Nanobody mutations against a Treponema head decoration protein

The starting design was a 123-residue nanobody (VHH), modelled against the head decoration protein of Treponema and resting on it through CDR3, with support from CDR2.

Target sequence: MKKVETSVVDNGLFALGDNVYEAGLLKNVVAGTTVKAGTFLKRDGKDFAVLTNAGTEKVAGLVPLDVTNESGSASDVAFRALISGKVRADKCLVNGTPATVEQLDALRACSIVPIEVTDLSRTE

Starting nanobody: EVQLVESGGGLVQPGGSLRLSCAASGFTFSDYNMGWFRQAPGQEREFVALITKVDDITDYSDSARGRFTISRDNAKNTVYLQMNSLKPEDTGVYFCAADRGYPSIPPDVYDYWGQGTQVTVSS

Structure prediction before any mutation:
Amino acid sequence: MKKVETSVVDNGLFALGDNVYEAGLLKNVVAGTTVKAGTFLKRDGKDFAVLTNAGTEKVAGLVPLDVTNESGSASDVAFRALISGKVRADKCLVNGTPATVEQLDALRACSIVPIEVTDLSRTE
Amino acid sequence: EVQLVESGGGLVQPGGSLRLSCAASGFTFSDYNMGWFRQAPGQEREFVALITKVDDITDYSDSARGRFTISRDNAKNTVYLQMNSLKPEDTGVYFCAADRGYPSIPPDVYDYWGQGTQVTVSS
Repeated sequence: MKKVETSVVDNGLFALGDNVYEAGLLKNVVAGTTVKAGTFLKRDGKDFAVLTNAGTEKVAGLVPLDVTNESGSASDVAFRALISGKVRADKCLVNGTPATVEQLDALRACSIVPIEVTDLSRTE
Repeated sequence: EVQLVESGGGLVQPGGSLRLSCAASGFTFSDYNMGWFRQAPGQEREFVALITKVDDITDYSDSARGRFTISRDNAKNTVYLQMNSLKPEDTGVYFCAADRGYPSIPPDVYDYWGQGTQVTVSS
């Protein structure tokens, strides 16, 4: 990766390829709010919750597409978690804040490879 | 030092009203979602209401919806809980909490907590 420039076109997608998904619930999403694509997840039983403490909680996956609770009260929302594959590094979030380099490196223990997207897409 | 200080609790008859306040200091209040939780003796701390840092979106537990109103005043670093039509099952210690991430219902993700104010609803 460091010595080879990957020609990844910036098409706005978070998931970049070789992705494996697991169906489940995102637990306790507040009504009218959105959990953004790229958000780190922890395991909550057989389902998922937003990872809030990167120092003590293990990453179990990422949110691949925005999850919005459009109901009138807090609820668990059905979605598909991204559990392995290539993702955009610049879109990764820990509890709403861009992931640090150390937090991005932690994804490799989950078989998730964060990829930096370059501004070379104009060469097409 | 971060502090959240609740006030406005007390003894009230069923059907009565109380207004709780939580004065915050030691952090940038407008960067935090604010929540109210309550705990009855022998029970776990339960969610009552929250108000988000962006756009003041509110959410309530089923038991609070329609009777309680959460609001915030960023100029005064204060969050409020207006409690109307109080019932004996509303009795407990009410806690204010602050959370900088996504708005949260589970209490374990909140960063800061107040010491609580007692609300007692009985004849």

Residues are numbered sequentially along each chain, not by an antibody scheme. In CDR3, Tyr102 lay against target Val35, Thr39, Val50, Asn95 and Gly96. It hydrogen-bonded to target Thr39 and the Lys36 backbone, while its own backbone bonded to Asn95. From the same loop, Pro103 met target Val30, Ile105 met target Ala74, and Val109 met target Thr52. In CDR2, Leu50 and Asp59 both leaned on target Val30, and Asp59 hydrogen-bonded to the backbone of target Ala74.

All structures and effects here came from computational prediction, and none was confirmed by experiment.

1. Threonine in place of Val109, in CDR3, had a positive predicted effect and became the running best. Both side chains rested on target Thr52, so the contacts did not explain the gain. Threonine keeps valine's branched shape but trades a methyl for a hydroxyl, which may have suited a polar neighbour in this particular design.

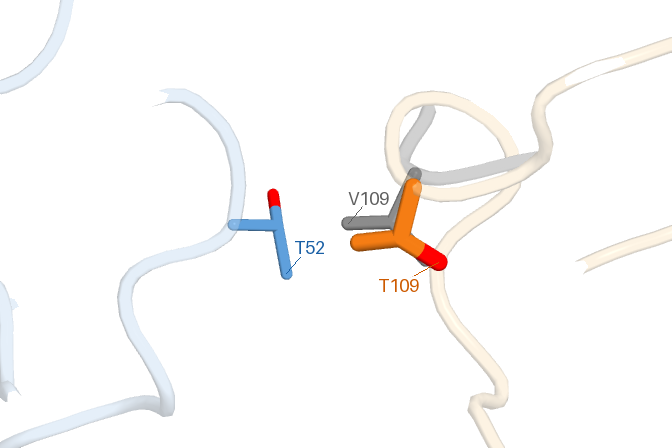
Threonine (orange) in place of nanobody Val109 (gray), with target Thr52 (blue). In every panel, a dashed line is a polar contact in that particular model; the description keeps to bonds found in a majority of the models.

2. With tryptophan in place of Asp108, in CDR3, the predicted effect was strongly negative, and the mutation was dropped. The aspartate had sat near target Glu57, a like charge, whereas the variant could not be placed on the target with confidence. Any relief from repulsion was perhaps outweighed by the bulk of the indole or by a change in the loop's shape.

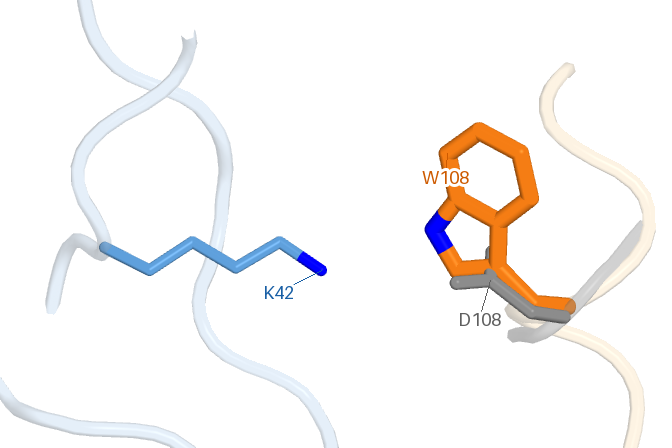
Tryptophan in place of Asp108, overlaid on the earlier pose, with target Lys42.

3. Tyrosine in place of Gly101, in CDR3, was strongly negative in its predicted effect, leaving the running best unchanged. Glycine had only grazed target Asn95, and with tyrosine no reliable arrangement of the complex emerged. There may have been no room for a ring, or the loop may have needed backbone angles that glycine adopts most easily.

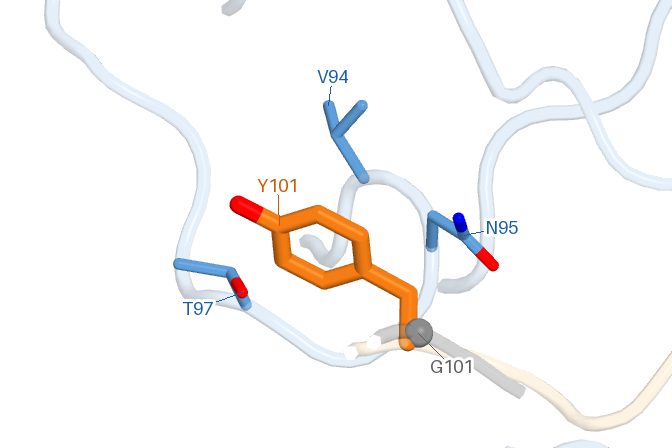
Tyrosine in place of Gly101, overlaid on the earlier pose, with target Val94, Asn95 and Thr97.

4. Putting tyrosine in place of Pro103, in CDR3, had a large negative predicted effect, so proline stayed. It had lain against target Val30 and Thr33 in the running best, while the variant's position on the target was uncertain. Proline offers a compact nonpolar surface and restrains the backbone, and tyrosine probably reproduced neither property.

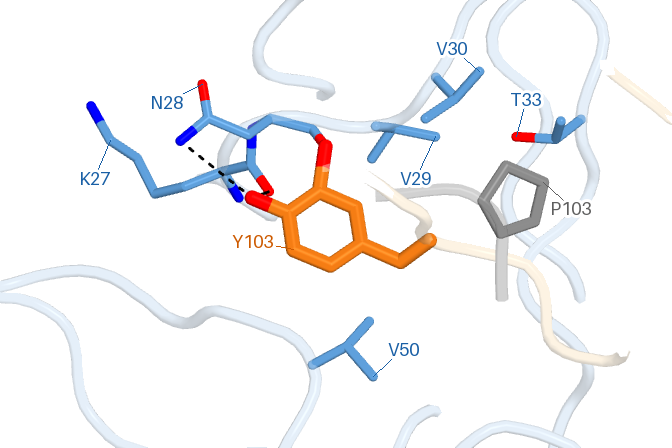
Tyrosine in place of Pro103, with target residues including Asn28, Val30, Thr33 and Val50.

5. For arginine in place of Gly101, the predicted effect was strongly negative, and glycine was kept. Its light touch on target Asn95 gave way to a complex with no dependable pose. Since a flexible, charged side chain fared like an aromatic one, the likely constraint here was space or backbone geometry.

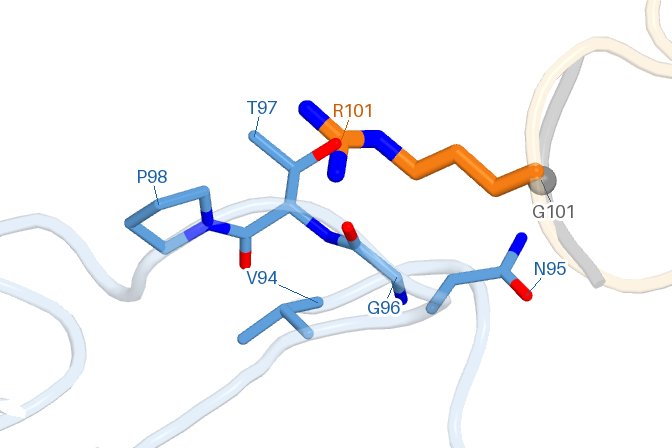
Arginine in place of Gly101, overlaid on the earlier pose, with target Val94 through Pro98.

6. Leucine in place of Ile105, in CDR3, was neutral in the prediction and was not carried forward. Isoleucine had only brushed target Ala74 in the running best, and leucine settled more fully against it. The closer contact brought no evident benefit, suggesting that either hydrophobic isomer could serve beside this target loop.

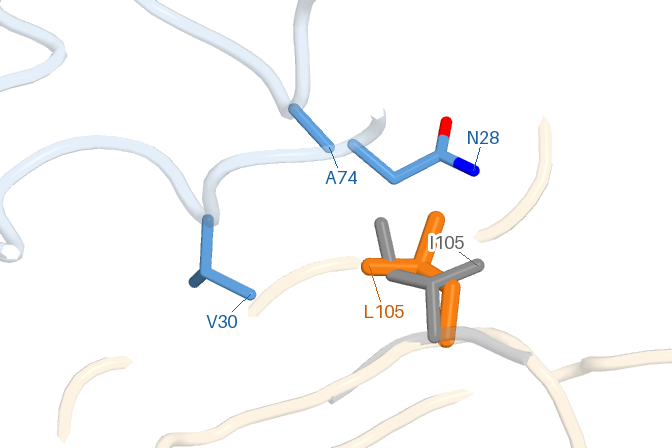
Leucine in place of Ile105, with target Asn28, Val30 and Ala74.

7. Isoleucine in place of the nanobody's Leu50, in CDR2, gave a positive predicted effect and joined Thr109 in the running best. Both isomers contacted target Val30. Elsewhere, nanobody Pro106 came to rest on target Asn28, and nanobody Asp108 was no longer close to target Glu57. Branching nearer the backbone may have adjusted how CDR3 sat, although the gain could not be assigned to either shift.

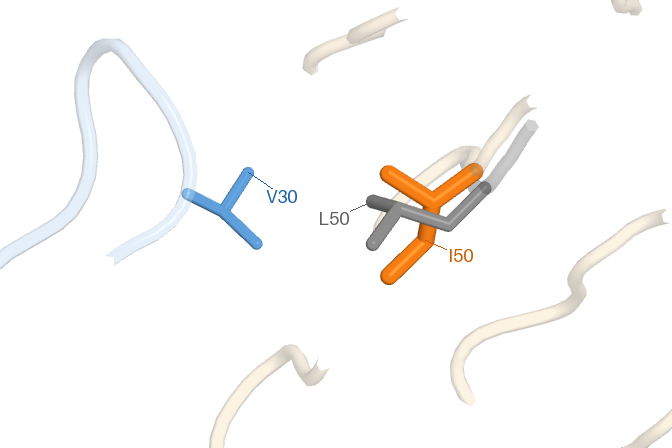
Isoleucine in place of Leu50, with target Val30.

8. The predicted effect of isoleucine in place of Ser104, in CDR3, was strongly negative, and the mutation was discarded. Serine had skimmed target Val30, and isoleucine made only glancing contact with Val30 and Thr52. A hydrogen bond from the nanobody's framework Arg65 to the backbone of target Gly72 also disappeared. These modest changes hardly accounted for so large a loss, but the bigger, branched side chain may have strained the loop.

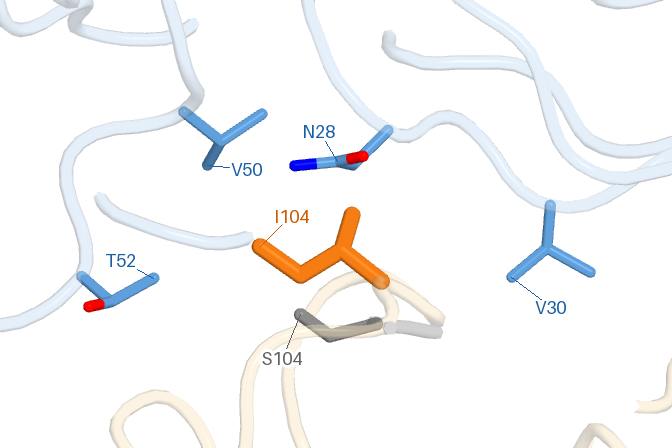
Isoleucine in place of Ser104, with target Asn28, Val30, Val50 and Thr52.

9. Lysine in place of Arg100, in CDR3, made no appreciable predicted difference, and arginine remained. Neither residue held a consistent contact with the target. Exchanging one long, positively charged side chain for another presumably left the binding surface much as it was.

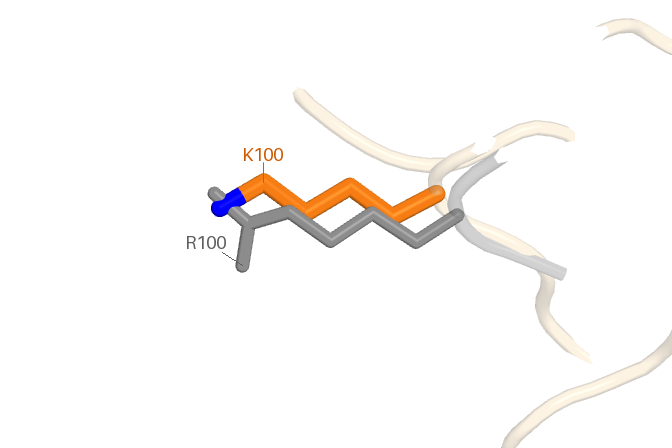
Lysine in place of Arg100, with no target residue near enough to be drawn.

10. With histidine in place of Tyr102, in CDR3, the predicted effect was negative, so the running best stood. Histidine still touched target Val35, Val50 and Asn95, and its backbone added to the hydrogen bonding with Asn95. However, it lost the packing against target Thr39 and Gly96, along with the hydrogen bonds to Thr39 and the Lys36 backbone. The smaller ring probably could not reach the polar groups available to tyrosine.

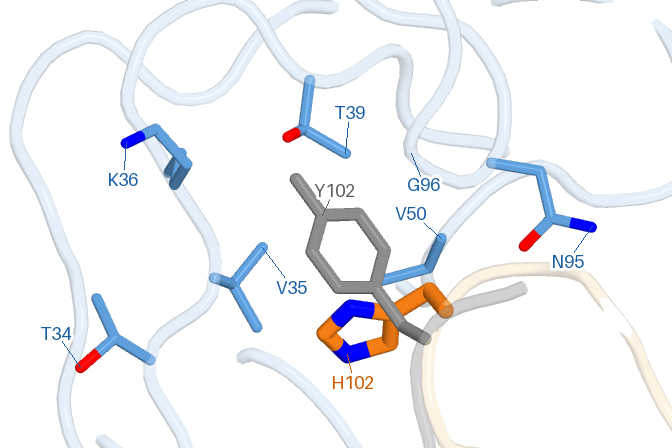
Histidine in place of Tyr102, with target residues including Val35, Lys36, Thr39, Val50 and Asn95.

11. Alanine in place of Ser104 had a neutral predicted effect and was not adopted. Like serine, it made only marginal contact with target Val30. The serine hydroxyl therefore seemed dispensable, and the loss with isoleucine in step 8 more likely came from size or branching than from removing a polar group.

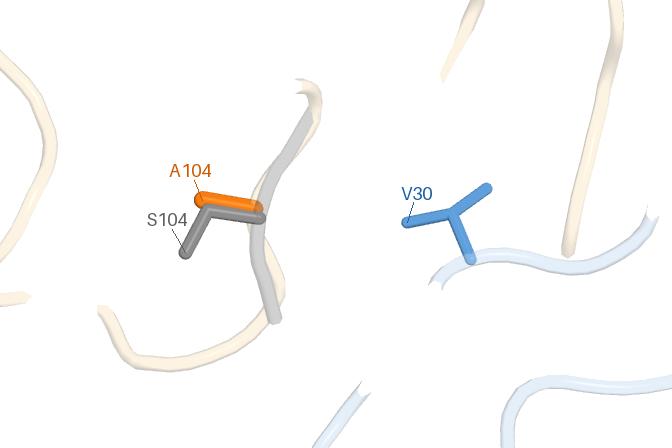
Alanine in place of Ser104, with target Val30.

12. Serine in place of Asp99, in CDR3, produced a positive predicted effect and entered the running best alongside Ile50 and Thr109. Neither residue touched the target consistently, so direct contacts offered no explanation. Removing a charge near the base of the loop may have changed its conformation. The bond from nanobody Arg65 to the target Gly72 backbone was lost here too, making it an unlikely sole cause of the result in step 8.

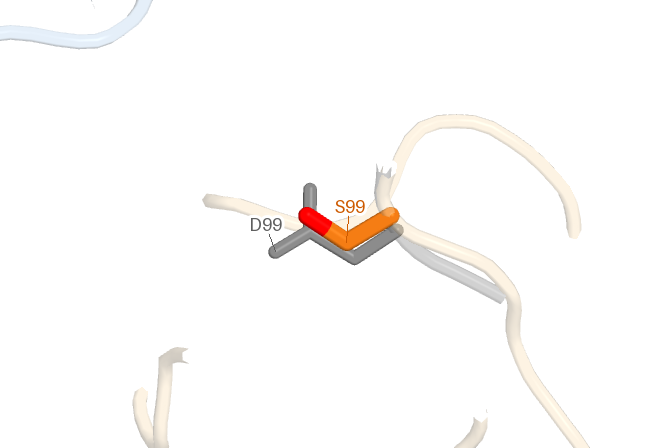
Serine in place of Asp99, with no target residue near enough to be drawn.

13. For serine in place of Pro106, in CDR3, the predicted effect was negative, and proline was retained. Proline had rested on target Asn28, whereas serine found no lasting partner. Nanobody Ile105 also lost a contact it had by then made with target Val30. The proline ring plausibly supplied both a packing surface and a stiff backbone that positioned its neighbour.

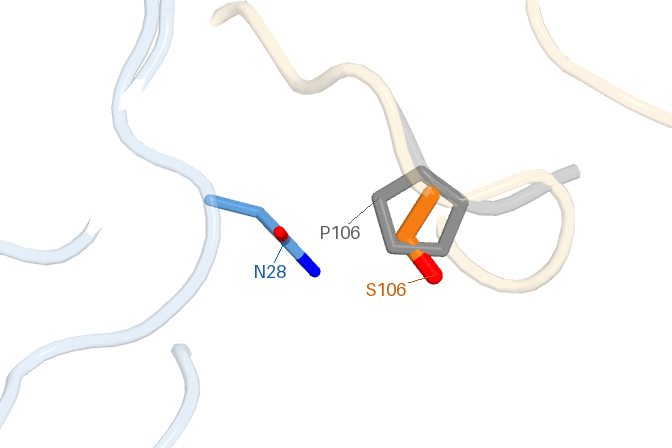
Serine in place of Pro106, with target Asn28.

14. Valine in place of Thr109, a return to the starting residue, left the prediction about level, and threonine stayed. Either residue sat against target Thr52. With valine, nanobody Ser104 gained a hydrogen bond to the backbone of target Asn28, while nanobody Ile105 lost its contact with target Val30, and these changes may have cancelled. The advantage of threonine in step 1 apparently depended on the rest of the sequence.

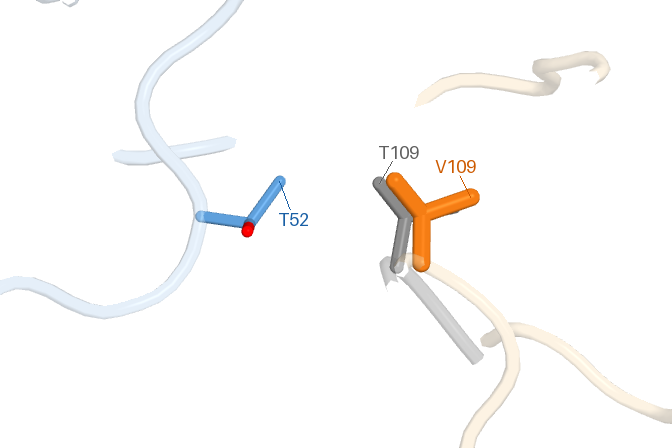
Valine in place of Thr109, with target Thr52.

15. Phenylalanine in place of Tyr102 had a negative predicted effect and was set aside. It lay against target Val35, Lys36, Thr39, Asn95 and Gly96 and kept its backbone bond to Asn95. Gone were the contact with target Val50 and the hydrogen bonds to Thr39 and the Lys36 backbone. Because the mutation removed only the hydroxyl, and histidine had lost the same bonds, that group probably anchored the ring.

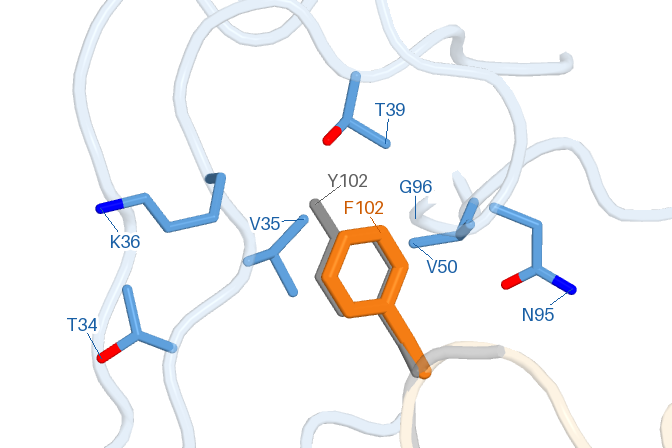
Phenylalanine in place of Tyr102, with target residues including Val35, Lys36, Thr39, Asn95 and Gly96.

The best design overall came from step 12 and carried isoleucine in place of Leu50, serine in place of Asp99 and threonine in place of Val109. Relative to the start, their combined predicted effect was strongly positive, though the interface was modelled with only moderate confidence.

Final nanobody: EVQLVESGGGLVQPGGSLRLSCAASGFTFSDYNMGWFRQAPGQEREFVAIITKVDDITDYSDSARGRFTISRDNAKNTVYLQMNSLKPEDTGVYFCAASRGYPSIPPDTYDYWGQGTQVTVSS

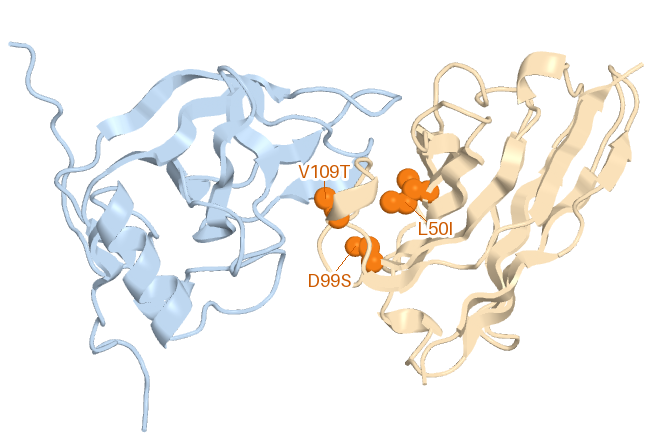
The whole final complex, with the target in pale blue, the nanobody in pale orange and the side chains that differ from the start as orange spheres.

Against this target, the predictions favored a tyrosine at nanobody position 102, with a ring to cover target Val35 and Val50 and a hydroxyl to reach Thr39 and the Lys36 backbone. Neither histidine nor phenylalanine matched it. Around target Val30 they favored compact nonpolar side chains, supplied by nanobody Ile50, Pro103 and Ile105, with leucine an equal alternative at 105, and they preferred proline to serine at 106, against target Asn28. Nanobody Asp59 bonded to the backbones of target Ala31 and Ala74, while nanobody Ile57 and Arg65 met target Thr33 and Ser73 respectively, but these positions were never varied.

Elsewhere in the nanobody, the predictions preferred serine to aspartate at 99, accepted arginine or lysine at 100, and in the final background accepted threonine or valine at 109. What they disfavored most was added bulk in CDR3: large residues for Gly101 or Pro103, isoleucine at 104 where serine or alanine sufficed, and tryptophan for Asp108, even though that aspartate again lay near target Glu57 in the final model.